# Tuning a minibinder against a mycobacterial oxidoreductase

The target was an SDR family NAD(P)-dependent oxidoreductase from Mycobacteriaceae: MTRLMKHSIVAVVLDAGTDAGLATAHSLLAEGHRVVVTARQAGPLVRITHGYPADRIYALAADTHDRGQFDQVLALTRARFGRVDMIVDPELYRSVLPASA

The starting design was an 85-residue minibinder: GRVRYDEERDSYVAEVRDENGVHRIELPAEMLLSVAPEGWRVVRLEAENFSERFAGFRLTFRPADSDDPADSQVVRVMQRKRLVN

Computed backbone of the complex, before any changes:
């Protein structure tokens, strides 16, 4: 039996200021998910957020190679959207964090 | 905290108060210039506290050809707090 309904998830897209990150973020948004987009610089993120309301996307410039900043990104994601279901790094390797609300 | 431009550092700086005292955050202007994509402008820069160790700048962008606040986009920039001596 095939389920056609998908659950909405909360994803964090690392290094989203690249073409790959933007494409990943927009694909997730188009599927109805909520997305936090991160990059070291803020400007590339503004193109990603354009066209989506603030309850669907949250843009946060941070250095996610710093453990403290990475942990804070996750904390802010949970504070904003209640959970983190997936972490994606399109520049290195896709990372998946199992759902935990 | 009030955000100001520091010409000597070529940076935007702010002070943020929490239970541990007054802290400083700083955003080099080059990060704003490199982050303002063509066709967008920064219309607001505010400081906000996130946690004990982190605060940030809230950047509000608007399309260069728009006066409608509803067209604004917000990006936050995380910064490590530095206690002011």
């Amino acid at each position: 039996m095939t389920r056609l309904m998908k659950h909405s998830i909360v994803a964090v897209v690392l290094d989203a200021g690249t073409d790959a990150g933007l494409a990943t973020a927009h694909s997730l948004l188009a599927e109805g998910h909520r997305v936090v987009v991160t990059a070291r610089q803020a400007g590339p993120l503004v193109r990603i957020t354009h066209g989506y309301p603030a309850d669907r996307i949250y843009a946060l410039a941070a250095d996610t190679h710093d453990r403290g900043q990475f942990d804070q990104v996750l904390a802010l994601t949970r504070a904003r959207f209640g959970r983190v279901d997936m972490i994606v790094d399109p520049e290195l390797y896709r990372s998946v964090l199992p759902a935990s609300a | 905290g009030r955000v100001r431009y520091d010409e000597e550092r070529d940076s935007y700086v702010a002070e943020v108060r929490d239970e541990n005292g007054v802290h400083r955050i700083e955003l080099p202007a080059e990060m704003l210039l490199s982050v303002a994509p063509e066709g967008w402008r920064v219309v607001r820069l505010e400081a906000e506290n996130f946690s004990e160790r982190f605060a940030g700048f809230r950047l509000t962008f608007r399309p260069a050809d728009s006066d409608d606040p509803a067209d604004s986009q917000v990006v936050r920039v995380m910064q490590r707090k530095r206690l002011v001596n």

The site centered on a target strand, Tyr58 to Ala61, which paired with the binder's last strand through backbone hydrogen bonds. On one side lay a target helix bearing Val46 and Arg47, followed by His50 in a loop. On the other lay a helix bearing Gln69, Gln72, Val73 and Leu76.

Every structure here, like every gain, loss or tie, was computed rather than measured. Each variant was built on and compared with the reference, meaning the best design so far.

## 1. Met78Tyr and Arg80Asn

In the binder's last strand, Met78 lay against target Leu60, Ala62, Gln69, Gln72 and Val73, while Arg80 formed a salt bridge with target Asp66. The variant came out behind in the prediction, with no reliable binding pose. A rigid ring may have fitted poorly where methionine could bend, and neutral asparagine could not supply the charge pairing.

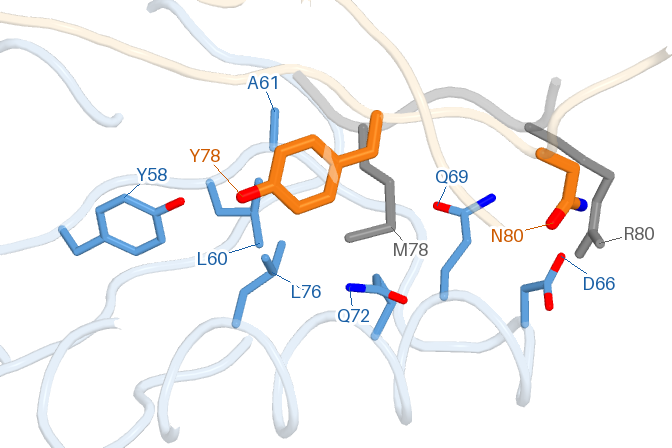
Met78Tyr and Arg80Asn are overlaid on the earlier pose, with old side chains gray, new ones orange and target residues, including Leu60, Asp66 and Gln72, blue. Here and below, any dashes link polar atoms that lie close in one sampled model; the discussion ignores those that don't recur across predictions.

## 2. Phe50Tyr and Phe54Leu

Binder Phe50 reached from a loop to target Leu60 and Leu76, and the strand residue Phe54 covered target Gly68, Gln69 and Gln72. The prediction put this pair far behind and could not place the binder with confidence. Possible costs were a polar hydroxyl among leucines and the loss of a flat ring against the helix.

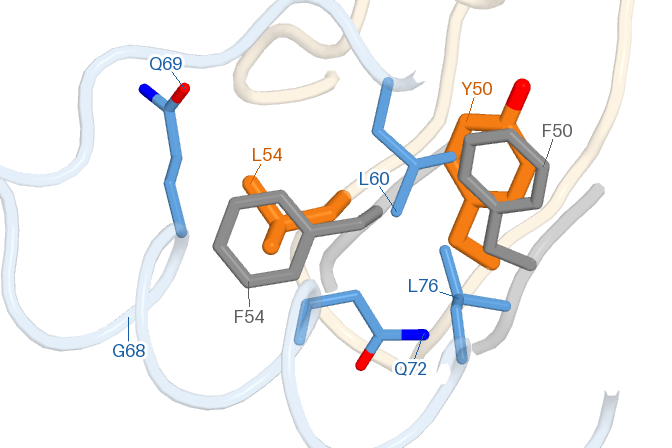
Phe50Tyr and Phe54Leu appear with target Leu60, Gly68, Gln69, Gln72 and Leu76.

## 3. Trp40Phe and Phe61Ala

Both binder strand residues touched target Val46, and Trp40 also met target His50. This variant came out far ahead in the prediction and became the reference.

The smaller side chains kept those contacts, and Phe40 added target Arg47. Binder Glu38 also gained contact with that arginine and binder Gln73 a hydrogen bond to target His50, while binder Pro37 left target Gly43 and Val46. Less bulk may have let the binder settle against the helix, though neither mutation could be credited alone.

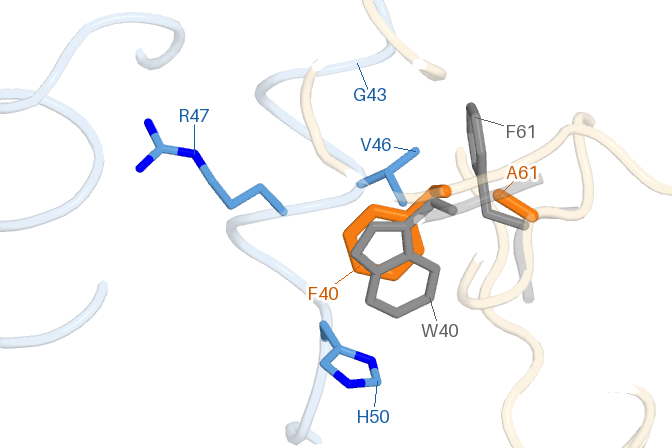
Trp40Phe and Phe61Ala are shown beside target Gly43, Val46, Arg47 and His50.

## 4. Phe54Leu and Asp71Glu

Binder Phe54 rested on target Gly68, Gln69 and Gln72, whereas the loop residue Asp71 had no lasting target contact. The predicted result was about level, so the reference stayed.

Leu54 kept both glutamines but lost the glycine, and Glu71 remained unengaged. Binder Ser51 lost its hydrogen bond to target Gln72, and some packing on target Val46 and Val73 disappeared. Leucine nevertheless seemed tolerable, which cast suspicion on Phe50Tyr in variant 2, although the backgrounds differed.

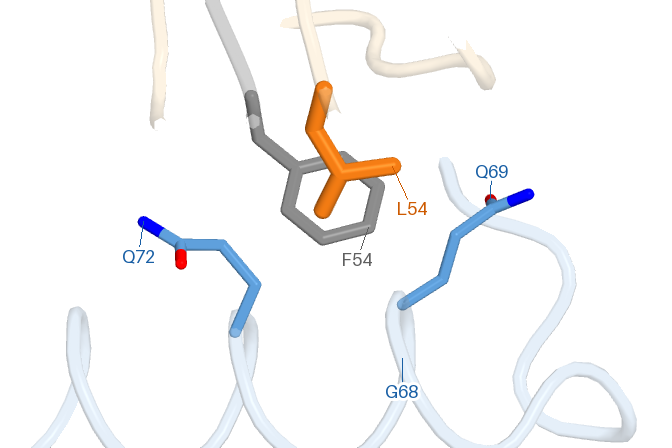
Phe54Leu is drawn with target Gly68, Gln69 and Gln72.

## 5. Glu38Thr and Val75Phe

Glu38, in a binder loop, formed a salt bridge with target Arg47. Val75, in the pairing strand, nestled among target Ala42, Leu45, Val46 and Ala59. The variant fell far behind in the prediction.

The binder adopted another pose, with Phe75 against target Ala20 and Pro90 and Thr38 lacking a steady partner. The ring was probably too large for the valine's niche, and losing the salt bridge may have contributed.

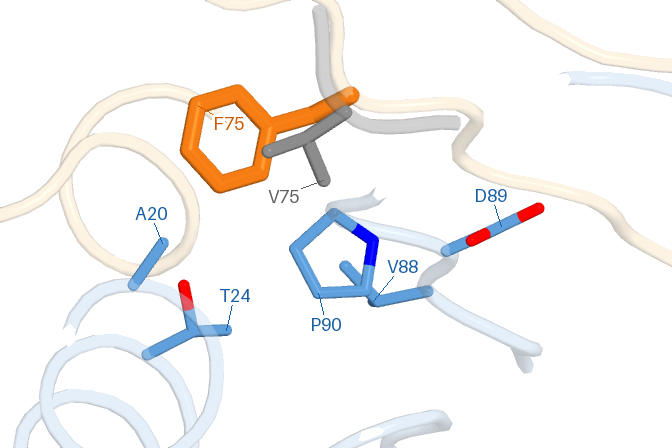
Val75Phe appears near target Ala20, Thr24 and Pro90, with the old binder overlaid on the new pose.

## 6. Val35Asp and Gln73Tyr

Val35, in the binder's helix, touched target Gly43, while Gln73, in the pairing strand, packed against and hydrogen-bonded with target Val46 and His50. In the prediction the variant was neither clearly ahead nor behind, and it was not kept.

Asp35 met target Pro44 instead. Tyr73 lost the bond to the backbone of target Val46 but retained the packing and the His50 bond, adding contact with target Thr49. Tyrosine apparently covered much of glutamine's role.

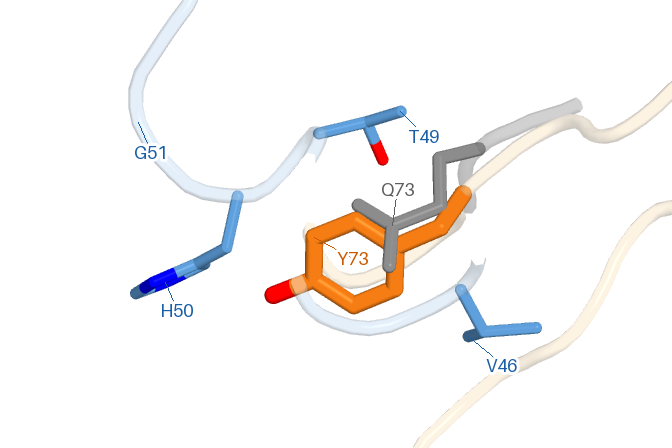
Gln73Tyr is shown with target Val46, Thr49, His50 and Gly51.

## 7. Phe40Asn and Gln73Thr

Binder Phe40 and Gln73 both contacted target Val46 and His50, with the ring also reaching target Arg47. Replacing them left the design behind the reference in the prediction.

The pose shifted, neither new residue held a steady contact, and binder Glu38 stopped packing against target Arg47. These short polar side chains probably lacked the reach to cover the helix.

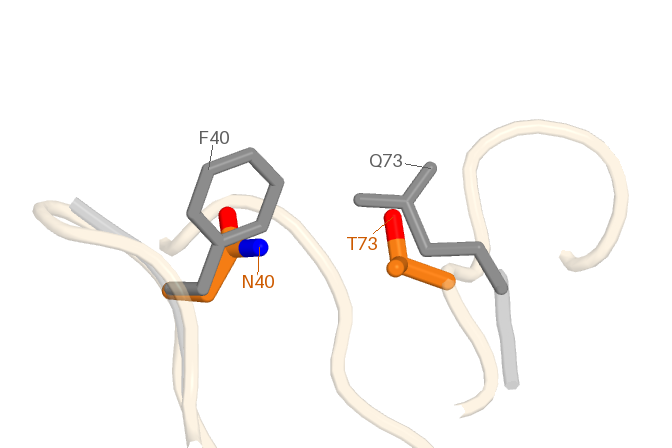
Phe40Asn and Gln73Thr are shown with the old binder superimposed on the new pose.

## 8. Phe54Lys and Leu59His

Within one binder strand, Phe54 lay over target Gly68, Gln69 and Gln72, and Leu59 only grazed target Ala42 and Val46. The variant trailed far behind in the prediction, and its placement was uncertain. Lysine offered a charged chain in place of a flat surface, while histidine may have disturbed the binder's own packing.

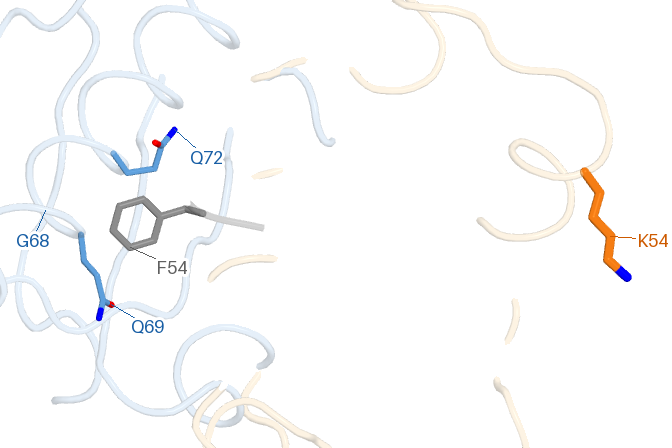
Phe54Lys is overlaid on the earlier pose beside target Gly68, Gln69 and Gln72.

## 9. Ser51Gln and Ala61Phe

The binder's loop residue Ser51 hydrogen-bonded to target Gln72, and binder Ala61 touched target Val46. Together the mutations came out far behind in the prediction.

Gln51 merely brushed target Gln72 and Ala75, and binder Met78 lost target Val73. The restored Phe61 reached only the valine that alanine had already touched. This fitted the idea of crowding from variant 3, but the lost hydrogen bond could also explain it.

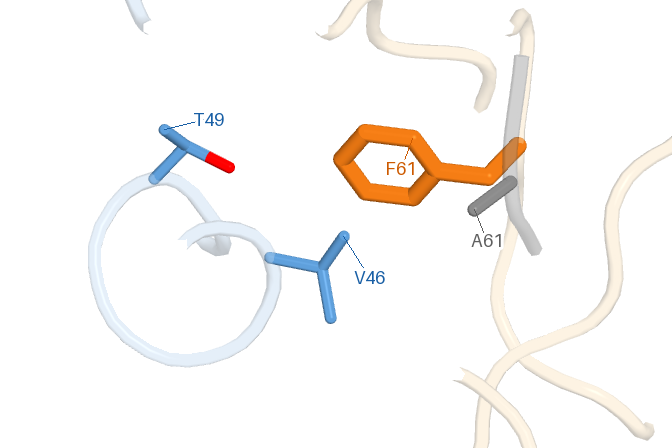
Ala61Phe appears next to target Val46 and Thr49.

## 10. Asp71Ser and Gln73Phe

Binder Asp71 had no stable partner on the target, while Gln73 hydrogen-bonded to target His50 and the backbone of Val46. The prediction placed the variant far behind.

The binder docked differently, with Phe73 on target Ala20 and Pro90 and Ser71 still free. Since tyrosine had been tolerated in variant 6, the inability to hydrogen-bond seemed a likelier cause than ring size, although the accompanying mutations differed.

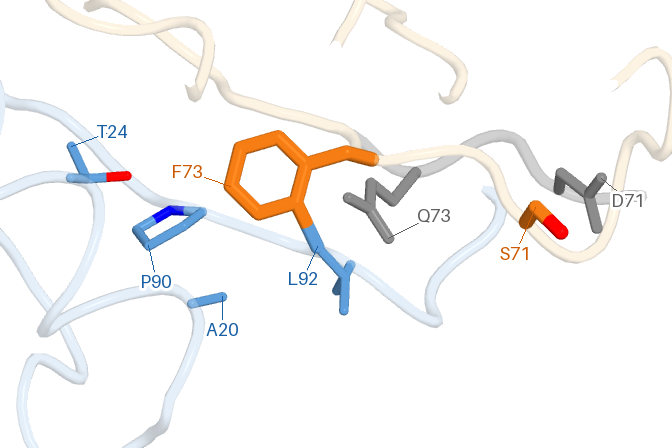
Gln73Phe and Asp71Ser appear with target Ala20, Pro90 and Leu92, the old binder overlaid on the new pose.

## 11. Phe54Ser and Val75His

Binder Phe54 covered the target helix around Gln69, and Val75 sat between the other helix and target Ala59. This combination finished far behind in the prediction, without a trustworthy pose. Serine probably left too little packing surface, and histidine was likely too large and polar for the valine's niche.

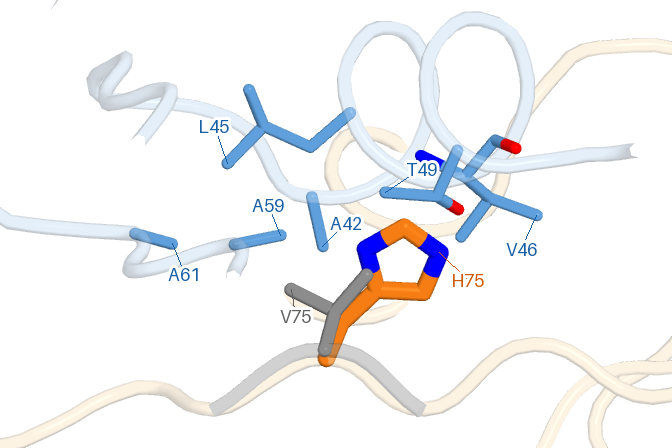
Val75His is placed on the earlier pose among target Ala42, Leu45, Val46 and Ala59.

## 12. Met31Ser and Met78Ile

Met31, in the binder's helix, skimmed target Arg40, Gln41 and Ala42. Binder Met78 contacted target Ala62, Gln69, Gln72 and Val73, with a backbone bond to target Ala61. The pair came out ahead in the prediction and was carried forward as the reference.

Ile78 kept the backbone bond and exchanged target Gln69 for Leu76. Ser31 made no steady contact, and binder Gln73 lost a hydrogen bond to target His50. Isoleucine favors strands and may have suited this hydrophobic patch better, but its effect was not isolated.

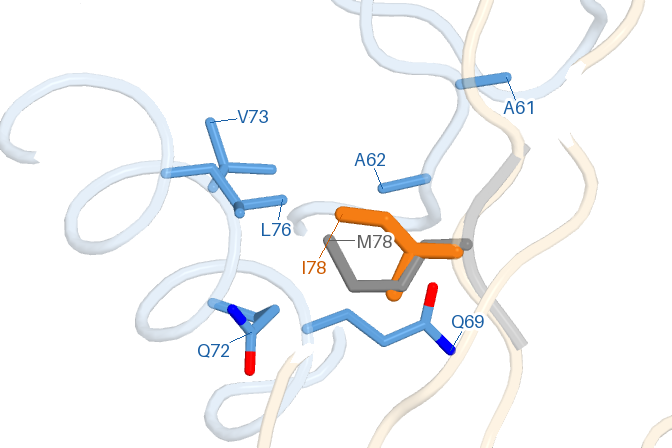
Met78Ile is drawn with target Ala62, Gln69, Gln72, Val73 and Leu76.

## 13. Phe54Asn and Arg76Phe

Binder Phe54 spanned target Gly68, Gln69 and Gln72. Arg76, in the pairing strand, lay along target Tyr58 and Leu60 and made backbone bonds to target Ala59 and Ala61. In the prediction, the variant dropped far behind.

Phe76 preserved the arginine's contacts, but Asn54 retained only target Gln72, and binder Gln73 lost its bond to the backbone of target His50. Reduced helix coverage was a plausible cause, though removing the arginine's charge may also have mattered.

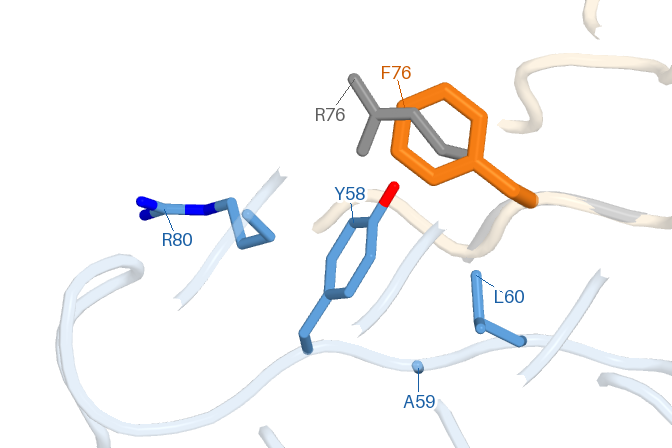
Arg76Phe is shown against target Tyr58, Ala59, Leu60 and Arg80.

## 14. Pro63Asn and Ile78Ser

The binder's strand residue Pro63 touched target His50, and Ile78 fitted against target Ala62, Gln72, Val73 and Leu76. These mutations landed far behind in the prediction, and no dependable pose emerged. Serine would probably leave the hydrophobic patch unfilled, while losing proline might loosen the binder's backbone.

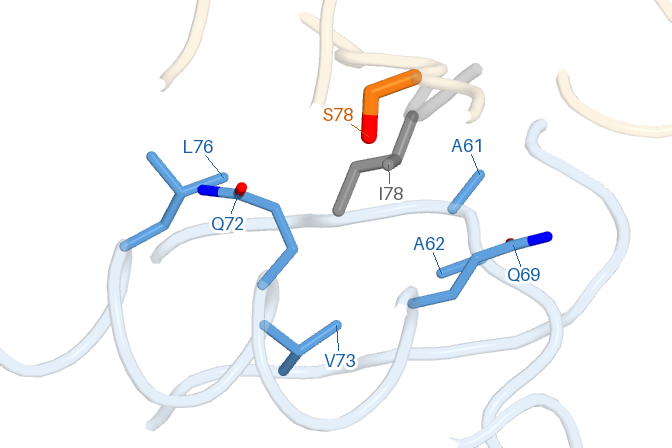
Ile78Ser is overlaid on the earlier pose near target Ala62, Gln72, Val73 and Leu76.

## 15. Leu59Val and Arg76Pro

Binder Leu59 made glancing contact with target Ala42, while Arg76 bonded to the backbones of target Ala59 and Ala61 and packed against Tyr58 and Leu60. The prediction ranked the variant behind the reference.

Pro76 kept only target Leu60 and the Ala61 bond, and Val59 had no steady contact. Binder Gln73 lost its bond to the target His50 backbone, and binder Val75 lost target Val46. Proline has no amide hydrogen to donate, which likely explained the incomplete strand pairing.

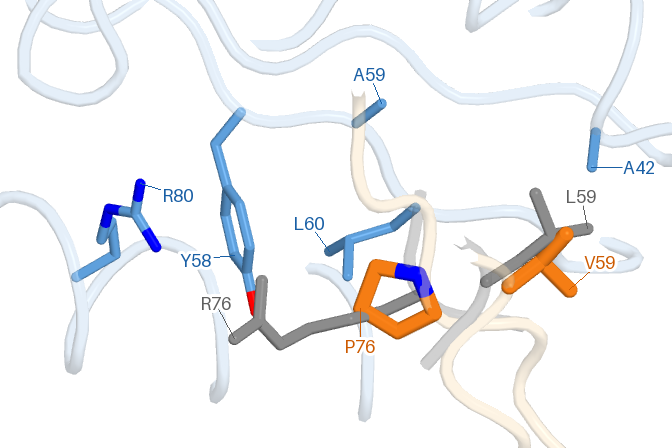
Arg76Pro and Leu59Val appear with target Ala42, Tyr58, Ala59 and Leu60.

## 16. Phe54Ser and Val75Tyr

Binder Phe54 faced target Gly68, Gln69 and Gln72, and Val75 occupied the niche beside target Leu45 and Ala59. The design came out far behind in the prediction, with its pose unresolved. Like phenylalanine and histidine, tyrosine may have overfilled the niche, but each had arrived with another potentially costly mutation.

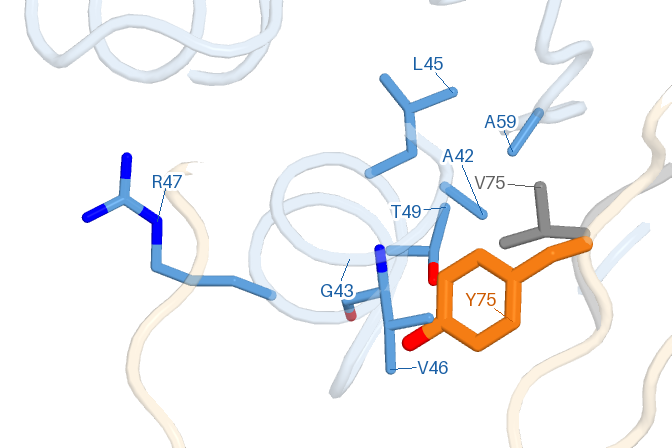
Val75Tyr is set on the earlier pose among target Ala42, Leu45, Val46 and Ala59.

## 17. Glu38Trp and Ser72Asp

Binder Glu38 lay against target Gly43, Pro44 and Arg47, forming a salt bridge with the arginine. Ser72, in another binder loop, had no persistent contact. The variant moved ahead in the prediction and became the reference.

Trp38 covered the same residues without the salt bridge, and Asp72 stayed unengaged. Binder Ala61, Gln73 and Val75 stopped packing against target Val46. A broad indole can stack well on proline and arginine, which may have outweighed these losses, but the contacts alone did not explain the gain or exclude a role for Asp72.

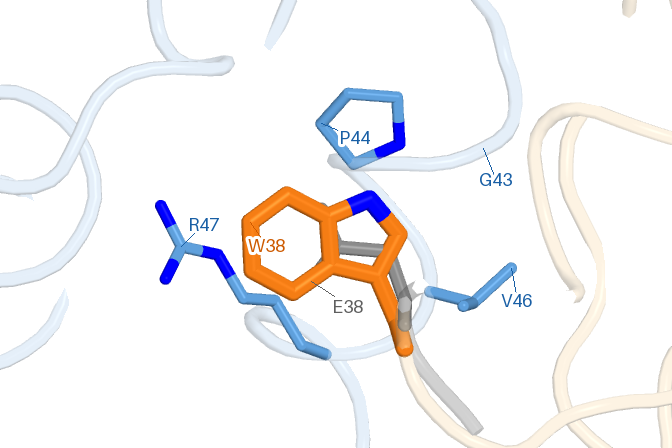
Glu38Trp is shown with target Gly43, Pro44, Val46 and Arg47.

## The resulting design

Variant 17 was the best overall, carrying Met31Ser, Glu38Trp, Trp40Phe, Phe61Ala, Ser72Asp and Met78Ile. It came out far ahead of the start in the prediction, with a confidently modelled interface.

Its sequence was: GRVRYDEERDSYVAEVRDENGVHRIELPAESLLSVAPWGFRVVRLEAENFSERFAGFRLTARPADSDDPADDQVVRVIQRKRLVN

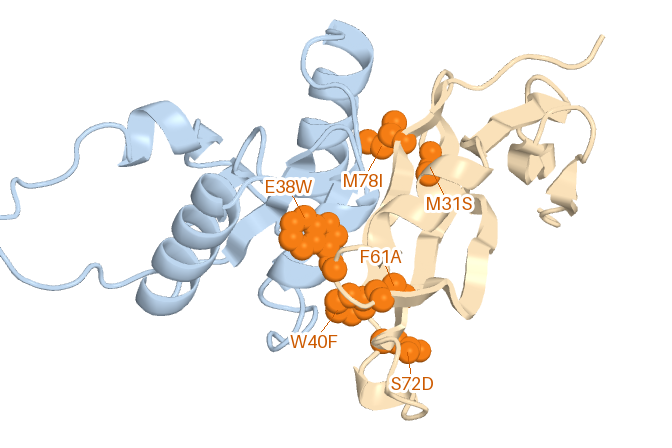
The whole final complex shows the target in pale blue, the binder in pale orange and the side chains that differ from the start as orange spheres.

## What this target wants from a binder

The predictions favored a binder strand paired with target Ala59 and Ala61 through the backbone of binder positions 76 and 78. Compact hydrophobic side chains accompanied it: valine at 75, facing target Ala42 and Leu45, and isoleucine at 78, facing target Val73 and Leu76.

Along the target helix bearing Arg47, the favored binder combined Trp38 and Phe40 with a small alanine at 61. Binder position 73 appeared to need both reach and hydrogen bonding, supplied by glutamine or tyrosine. At the opposite helix, the predictions favored binder Phe50 against target Leu76, binder Ser51 bonded to target Gln72, and a sizeable nonpolar residue, phenylalanine or leucine, at binder position 54.

Designs fell behind in the prediction when the binder carried rings at 75, proline at 76, serine or tyrosine at 78, or polar residues at 40 or 54. Because the mutations came in pairs, these preferences remained inferences, with the most repeated warnings against enlarging position 75 and making position 54 polar.